Side-chain swaps in an antibody against an RNA methyltransferase

The target is an RNA methyltransferase from Alphaproteobacteria, or possibly one domain of it. Its site is a largely acidic surface of helices and adjoining loops, with a few arginines. The binder is an antibody Fv, made of heavy and light variable domains.

Target sequence: MAIDEALSARLRDRLAGLEGVSEKKMFGGLCFMVNGHMVAAASRRNGEGRYLFRIGKENADAAARLGQSEPMIHNGRRMSGFYFVDADDCSDADFAEWMSVAVENAFSLPPKP

Starting design: VH: QVQLQESGPGLVKPSETLSLTCTVSGFSVSLLMAHWVRQAPGKGLEWLGVILLSGFTEYNTPFTSRLTISVDTSKNQFSLKLSSVTAADTAVYYCARHGKSVLDHWGQGTLVTVSS VL: EIVLTQSPDFQSVTPKEKVTITCRASQSAKKHLHWYQQKPDQSPKLLIKHKSELVSGIPSRFSGSGSGTDFTLTINSLEAEDAATYYCQQTFKSPETFGQGTKLEIK

Predicted complex (target, then binder):
Amino acid sequence: MAIDEALSARLRDRLAGLEGVSEKKMFGGLCFMVNGHMVAAASRRNGEGRYLFRIGKENADAAARLGQSEPMIHNGRRMSGFYFVDADDCSDADFAEWMSVAVENAFSLPPKP
Amino acid sequence: QVQLQESGPGLVKPSETLSLTCTVSGFSVSLLMAHWVRQAPGKGLEWLGVILLSGFTEYNTPFTSRLTISVDTSKNQFSLKLSSVTAADTAVYYCARHGKSVLDHWGQGTLVTVSS
Amino acid sequence: EIVLTQSPDFQSVTPKEKVTITCRASQSAKKHLHWYQQKPDQSPKLLIKHKSELVSGIPSRFSGSGSGTDFTLTINSLEAEDAATYYCQQTFKSPETFGQGTKLEIK
């Protein structure tokens, strides 16, 4: 997996103007944080672009209503509130909504010191 | 069951603002993304824009300066305002629910005629 | 902007025959191509989503196929109630767009 500059730029542009935004290499790509909480990440593996969104466990119904996604699985367990999305097949409206829910989730959490 | 119903004045004078509401029943608007689509008499469908769960909006390019889509959670309604109307804005106006990237529920539509 | 061009614009058809309607996109819409039916004085009704997924409650005589830029709606054994105008829509790129429509009349 590697950082995809175009996908990363898209995430960065969507977060422009927000306070508390930072970037960190994680999950085989570039991860975007708001007040220390992950919002989204982008990567490319074998030519396939992928977003990871953190929308929070309370927003699972929103994920079911948005386009195709897969829950994040770690050691055979579902990571609640984390969803992978095929970046090359994600519609503009779905991308905007994934980002909006993820940002709202991050702002709903206490800032990390 | 989810139902959407458009309402507003059927006649609007040129240069004025067209104002419509979409009343939702059977579901909370705070959990819906909604689109507005119009159809001039005898013509095809034209996408106007969408309001997202977050409240952000996206508008079709010709309408970006004239169109406002909003939500009122207390009345369980979406709204559309189109300023500076002309006869070219005469159409049936639809609101539609965004379900899994597709418009899966449509209102019945309301005809708005722009005429002196 | 992705322009959708449908073919034909109009077709007069006989019941029980197979009807094919095409939708060509000016650039790839991926799988985000949908088909609607609109009868006179009614709102559009979703038939096929994501190029080939039949919507619950829609008769199995309707099917969709295609890839990227070339999509097809098929009505395998046309019934009189299928007289309507059919629209394709792409939802991959903003602004979302519709095809110009295909009107089917039944003889």
């Amino acid at each position: 997996m590697a950082i995809d500059e175009a996908l990363s730029a898209r995430l960065r542009d969507r977060l422009a103007g927000l306070e508390g935004v930072s970037e960190k290499k994680m999950f085989g790509g570039l991860c975007f944080m708001v007040n220390g909480h992950m919002v989204a990440a982008a990567s490319r593996r074998n030519g396939e672009g992928r977003y990871l969104f953190r929308i929070g466990k309370e927003n699972a119904d929103a994920a079911a209503r948005l386009g195709q996604s897969e829950p994040m699985i770690h050691n055979g367990r579902r990571m609640s509130g984390f969803y992978f999305v095929d970046a090359d097949d994600c519609s503009d409206a779905d991308f905007a909504e994934w980002m909006s829910v993820a940002v709202e989730n991050a702002f709903s959490l206490p800032p990390k010191p | 069951q989810v139902q959407l119903q458009e309402s507003g004045p059927g006649l609007v004078k040129p240069s004025e603002t067209l104002s419509l509401t979409c009343t939702v029943s059977g579901f909370s608007v705070s959990l819906l993304m909604a689109h507005w689509v119009r159809q001039a008499p005898g013509k095809g469908l034209e996408w106007l824009g969408v309001i997202l769960l977050s409240g952000f909006t996206e508008y079709n390019t010709p309408f970006t300066s004239r169109l406002t889509i909003s939500v009122d959670t207390s009345k369980n309604q979406f709204s559309l305002k189109l300023s500076s109307v002309t006869a070219a804005d005469t159409a049936v106006y639809y609101c539609a629910r965004h379900g899994k990237s597709v418009l899966d529920h449509w209102g019945q539509g309301t005809l708005v005629t722009v005429s002196s | 902007e992705i322009v959708l061009t449908q073919s034909p614009d109009f077709q007069s058809v006989t019941p029980k025959e197979k009807v094919t309607i095409t939708c060509r996109a000016s650039q790839s819409a991926k799988k985000h191509l949908h088909w609607y039916q609109q009868k006179p004085d009614q709102s559009p009704k979703l038939l096929i989503k994501h190029k080939s997924e039949l919507v619950s409650g829609i008769p199995s005589r309707f099917s969709g196929s295609g890839s990227g830029t070339d999509f097809t709606l098929t009505i395998n054994s046309l019934e009189a109630e299928d007289a309507a105008t059919y629209y394709c829509q792409q939802t991959f790129k903003s602004p979302e767009t519709f095809g110009q429509g295909t009107k089917l009349e039944i003889k």

All structures and binding changes here are computed, not measured. Numbering runs sequentially along each chain. Binder residues are labelled heavy or light, and all others belong to the target. Each mutant is built on, and compared with, the working design, meaning the best so far.

The first mutant is heavy L31T + H98E. Heavy L31, in CDR-H1, hydrogen-bonds through its backbone to R65, while heavy H98, in CDR-H3, hydrogen-bonds to D94. With these swaps, the binder is predicted to bind far less strongly. No reliable pose emerges. A glutamate beside D94 would plausibly replace a hydrogen bond with repulsion, although the two swaps cannot be judged separately.

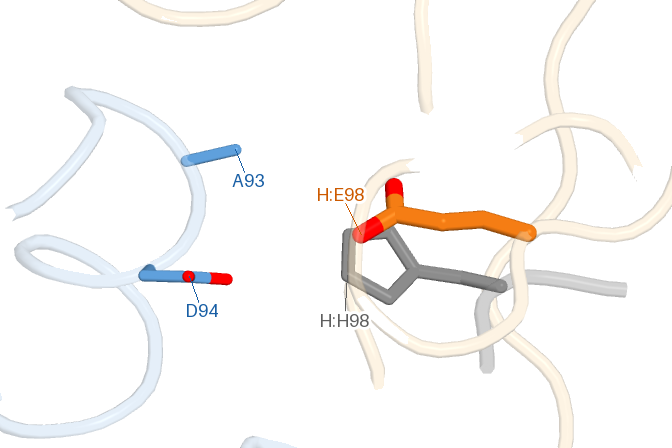
Heavy H98E near target A93 and D94, with the old side chain gray, the new one orange and target residues blue. Dashes in these pictures mark polar contacts in a single prediction; the text follows the consensus of the predictions, so the two can differ.

Light F92T alters a CDR-L3 residue that lies against D89, C90 and S91 and shares a backbone hydrogen bond with D92. The computed outcome is a greatly destabilized complex. The binder's placement becomes uncertain, perhaps because threonine offers too little nonpolar surface to cover this loop.

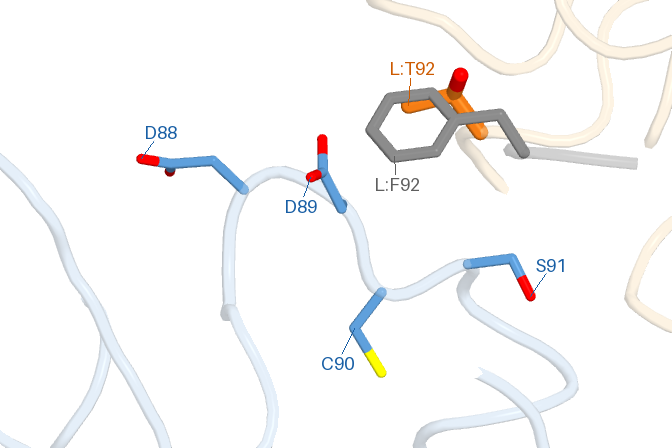
Light F92T beside target D89, C90 and S91.

Heavy F56Q replaces a CDR-H2 ring that only grazes R14 and S100. Predicted binding moves downward. There is no dependable pose to inspect, and such faint original contacts do not explain the loss.

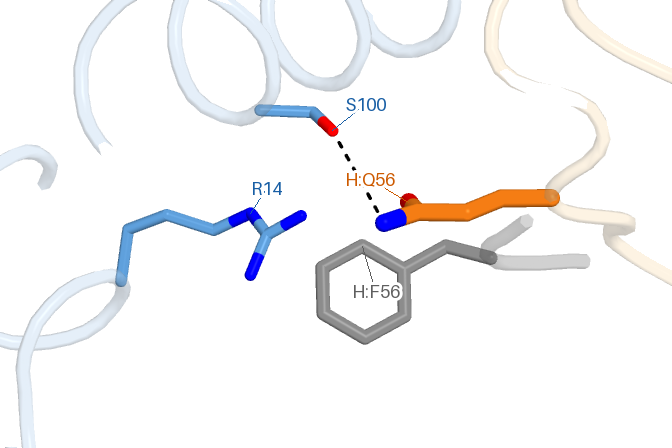
Heavy F56Q with target R14 and S100.

In heavy L32E + S54M, the old CDR-H1 leucine brushes R65, and the CDR-H2 serine rests against S100 and hydrogen-bonds to it. This mutant is expected to bind far less avidly than the working design, which is still the starting one. Its pose is unresolved. Methionine lacks the serine's hydroxyl and needs more room, but adding glutamate near an acidic surface could also be responsible.

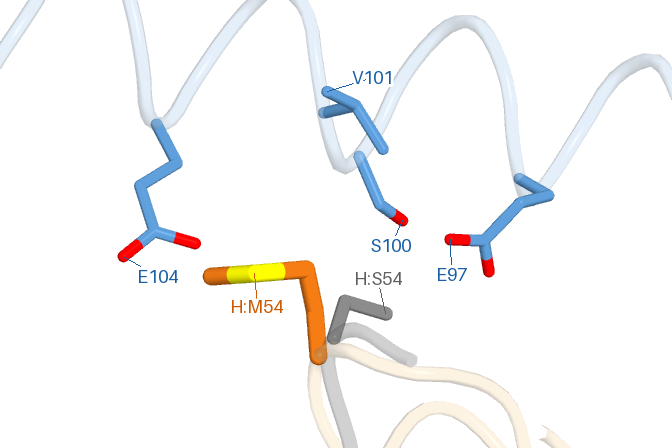
Heavy S54M among target E97, S100, V101 and E104.

Heavy L32Y + L53H changes the same leucine near R65, along with a CDR-H2 leucine that leans on E97 and bonds to it through the backbone. Against the target, this variant performs far better in the prediction and becomes the working design. Heavy Y32 now lies against R65. Heavy H53 keeps the backbone bond, adds hydrogen bonds to E97 and E104, and extends its packing to S100 and V101. Nearby, heavy L31 settles against R65, while light H32 loses a bond to D89. An aromatic face suits arginine and a hydrogen-bond donor suits glutamate, so either swap or both may supply the gain.

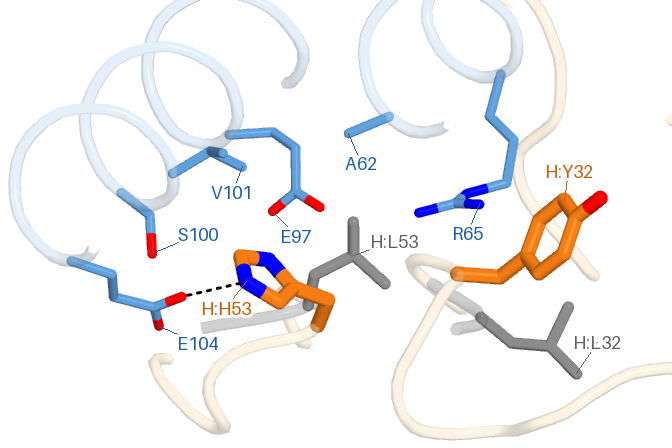
Heavy L32Y + L53H with target R65, E97, S100, V101 and E104.

Heavy L52Y changes a CDR-H2 leucine nestled against A96 and E97. If the binder takes this swap, it is predicted to bind less strongly. The tyrosine contacts A93 and A96, but heavy H53 loses a hydrogen bond to E97, and heavy L31 and M33 lose packing against R65 and A93, respectively. The larger ring probably displaces its neighbours.

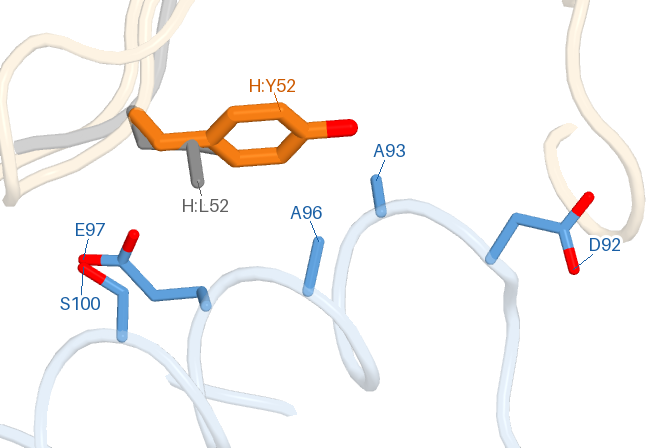
Heavy L52Y near target A93, A96 and E97.

Heavy G99Y puts a side chain on a CDR-H3 glycine that scarcely reaches R65. The modelled outcome is a more stable complex, and the swap joins the working design. The tyrosine presses against R65, while heavy K100 gains packing with L66 and heavy H53 with E104. The likely benefit is fuller enclosure of the arginine, now met by tyrosines from two loops.

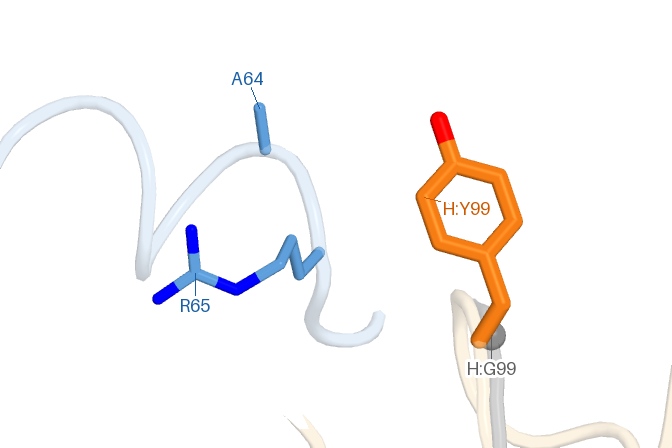
Heavy G99Y beside target A64 and R65.

Light K31A trims a CDR-L1 lysine that hydrogen-bonds to Q68 and lies against D89 in a salt bridge. Predicted binding shows no clear movement, and the lysine stays. Alanine retains only a glancing contact with D89. A surface salt bridge can be worth little overall, because both charges give up water to form it, and that may apply here.

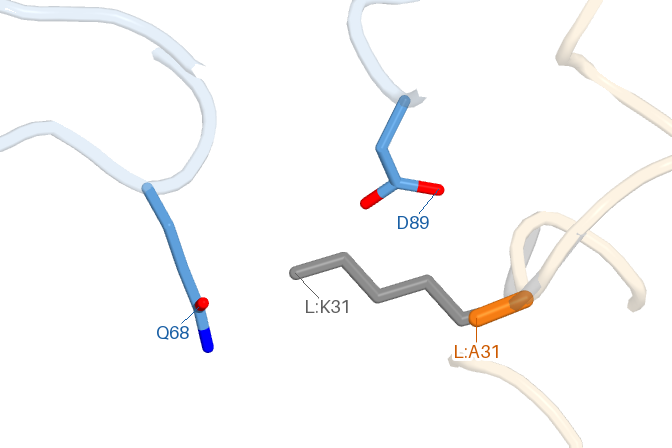
Light K31A with target Q68 and D89.

Heavy Y32R + S101E replaces a tyrosine resting on R65 and a CDR-H3 serine that hydrogen-bonds to D94. This mutant is expected to bind less avidly than the working design. Heavy R32 still touches R65 but brings positive charges together, and heavy E101 puts a negative charge beside D94. Hydrogen bonds from heavy L31 to R65 and heavy H53 to E97 are lost, although the light chain gains contacts at D88 and D89. Repulsion at either swapped position could account for the result.

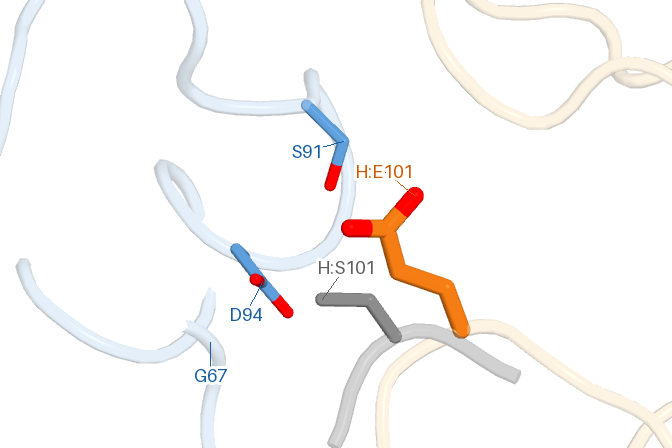
Heavy S101E near target G67, S91 and D94.

Heavy H53T exchanges the histidine that bonds to E97 and E104 and also touches S100 and V101. Against the target, this variant is computed to perform better, so it becomes the working design. Threonine keeps the packing and the backbone and side-chain bonds to E97 while giving up the other contacts, and heavy K100 gains a hydrogen bond to the backbone of A64. A compact donor may satisfy E97 with less crowding than histidine, while offering a bond that leucine's side chain cannot. More contacts need not mean a better fit.

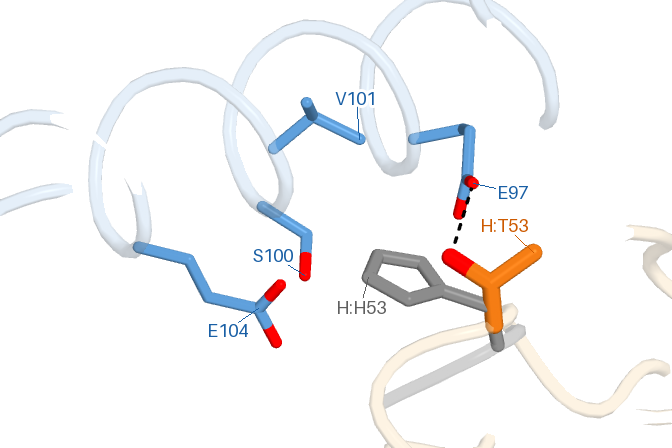
Heavy H53T among target E97, S100, V101 and E104.

Light K30Q alters a CDR-L1 lysine at the fringe of D88 and D89. Edited this way, the binder is predicted to bind about as strongly, and the swap is not kept. Glutamine bonds to the backbone of D88 and rests on D89, and light H32 regains a bond to D89. These gains may merely offset the loss of a positive charge near two aspartates.

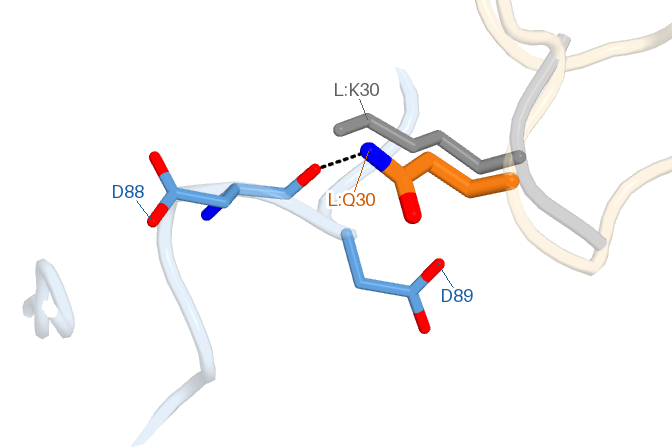
Light K30Q beside target D88 and D89.

Heavy Y32W + H98M changes a ring lying on R65 and the histidine bonded to D94. The predicted outcome is a destabilized complex. Tryptophan maintains contact with R65, whereas methionine loses the D94 bond and only skims A93. That missing bond is a plausible cause, consistent with the earlier mutant containing heavy H98E, but neither mutant isolates the position.

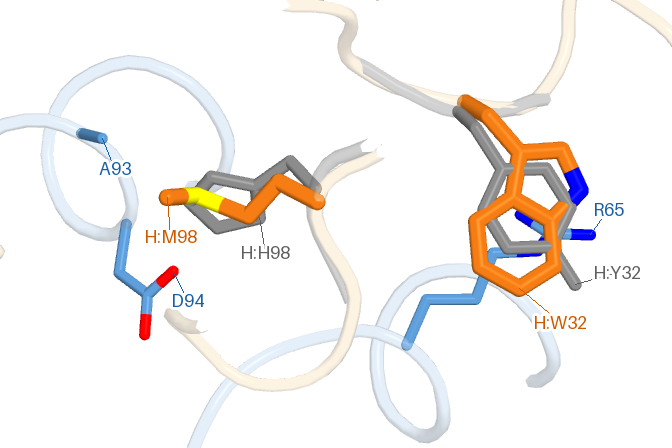
Heavy Y32W + H98M with target R65, A93 and D94.

Heavy L31D replaces the leucine that touches R65 and bonds to it through the backbone. Computed binding stays about level, so leucine remains. Aspartate preserves both contacts without forming a salt bridge. The backbone bond, which either residue can supply, may matter more here than the side chain.

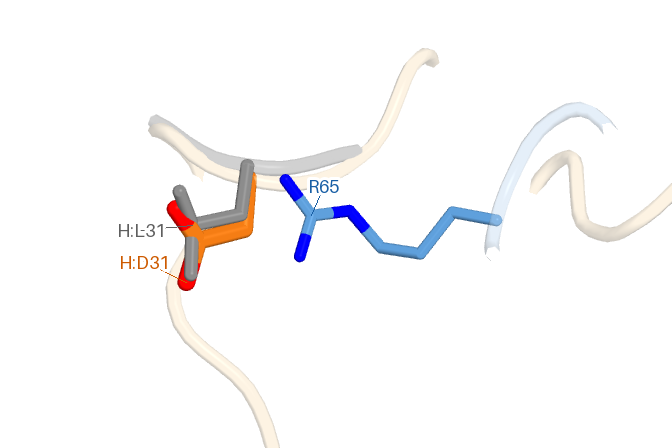
Heavy L31D beside target R65.

Heavy F56G + light F92I removes two rings, the first just reaching S100 and the second covering D89, C90 and S91. This mutant is expected to bind much as the working design does, and is not carried forward. Glycine makes no lasting contact, while isoleucine keeps the D89 packing and the backbone bond to D92. Light H32 gains a bond to D89, and light K93 loses its salt bridge with D92. Unless the swaps offset each other, neither ring is essential, and isoleucine may provide nonpolar bulk that threonine lacks.

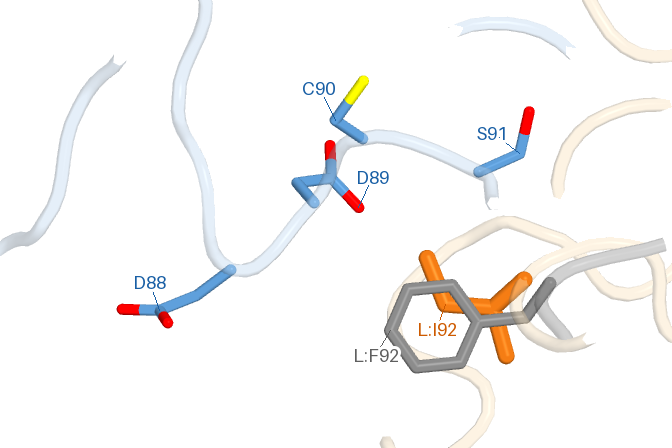
Light F92I near target D89, C90 and S91.

Light F92Y adds a hydroxyl to that same ring over D89, C90 and S91. In the model, this variant performs on par with the working design, which keeps its phenylalanine. Tyrosine holds the D89 and C90 packing and the D92 backbone bond, trading contact with S91 for a hydrogen bond to the backbone of D88. Once the loop is adequately covered, an extra polar contact appears to add little.

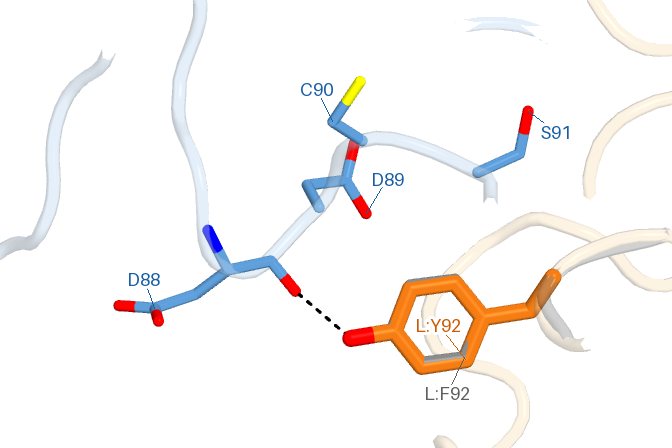
Light F92Y with target D88, D89, C90 and S91.

The best design overall carries heavy L32Y + L53T + G99Y relative to the start. It is predicted to bind far better, and its interface is modelled with confidence.

Final design: VH: QVQLQESGPGLVKPSETLSLTCTVSGFSVSLYMAHWVRQAPGKGLEWLGVILTSGFTEYNTPFTSRLTISVDTSKNQFSLKLSSVTAADTAVYYCARHYKSVLDHWGQGTLVTVSS VL: EIVLTQSPDFQSVTPKEKVTITCRASQSAKKHLHWYQQKPDQSPKLLIKHKSELVSGIPSRFSGSGSGTDFTLTINSLEAEDAATYYCQQTFKSPETFGQGTKLEIK

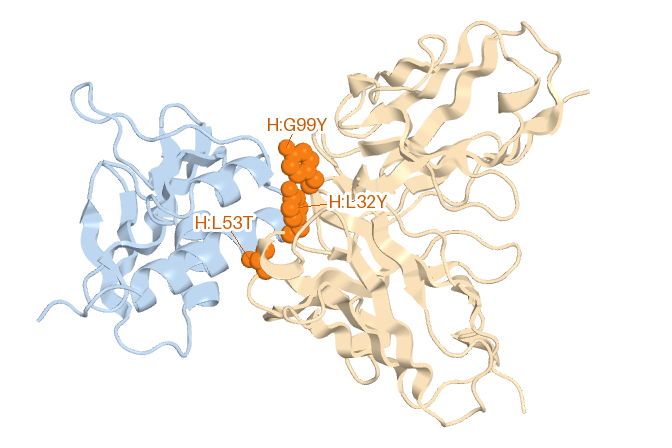
The whole final complex, with the target pale blue, the binder pale orange and side chains that differ from the start as orange spheres.

For this target, the predictions favor aromatic packing around R65, with tyrosine at heavy 99 and, less certainly, heavy 32. Along the acidic helix they favor modest side chains that donate hydrogen bonds: threonine at heavy 53 for E97 and, judging from paired swaps, heavy H98 and S101 for D94 and heavy S54 for S100. Leucine suits heavy 52 against A96. Light 92 appears to need a sizeable, mostly nonpolar side chain over D89, with its backbone bonded to D92. Heavy 31 and light 30 and 31 tolerate the single swaps tried. The predictions argue against tyrosine at heavy 52, glutamine at heavy 56, threonine at light 92 and, probably, new like charges beside R65 or D94.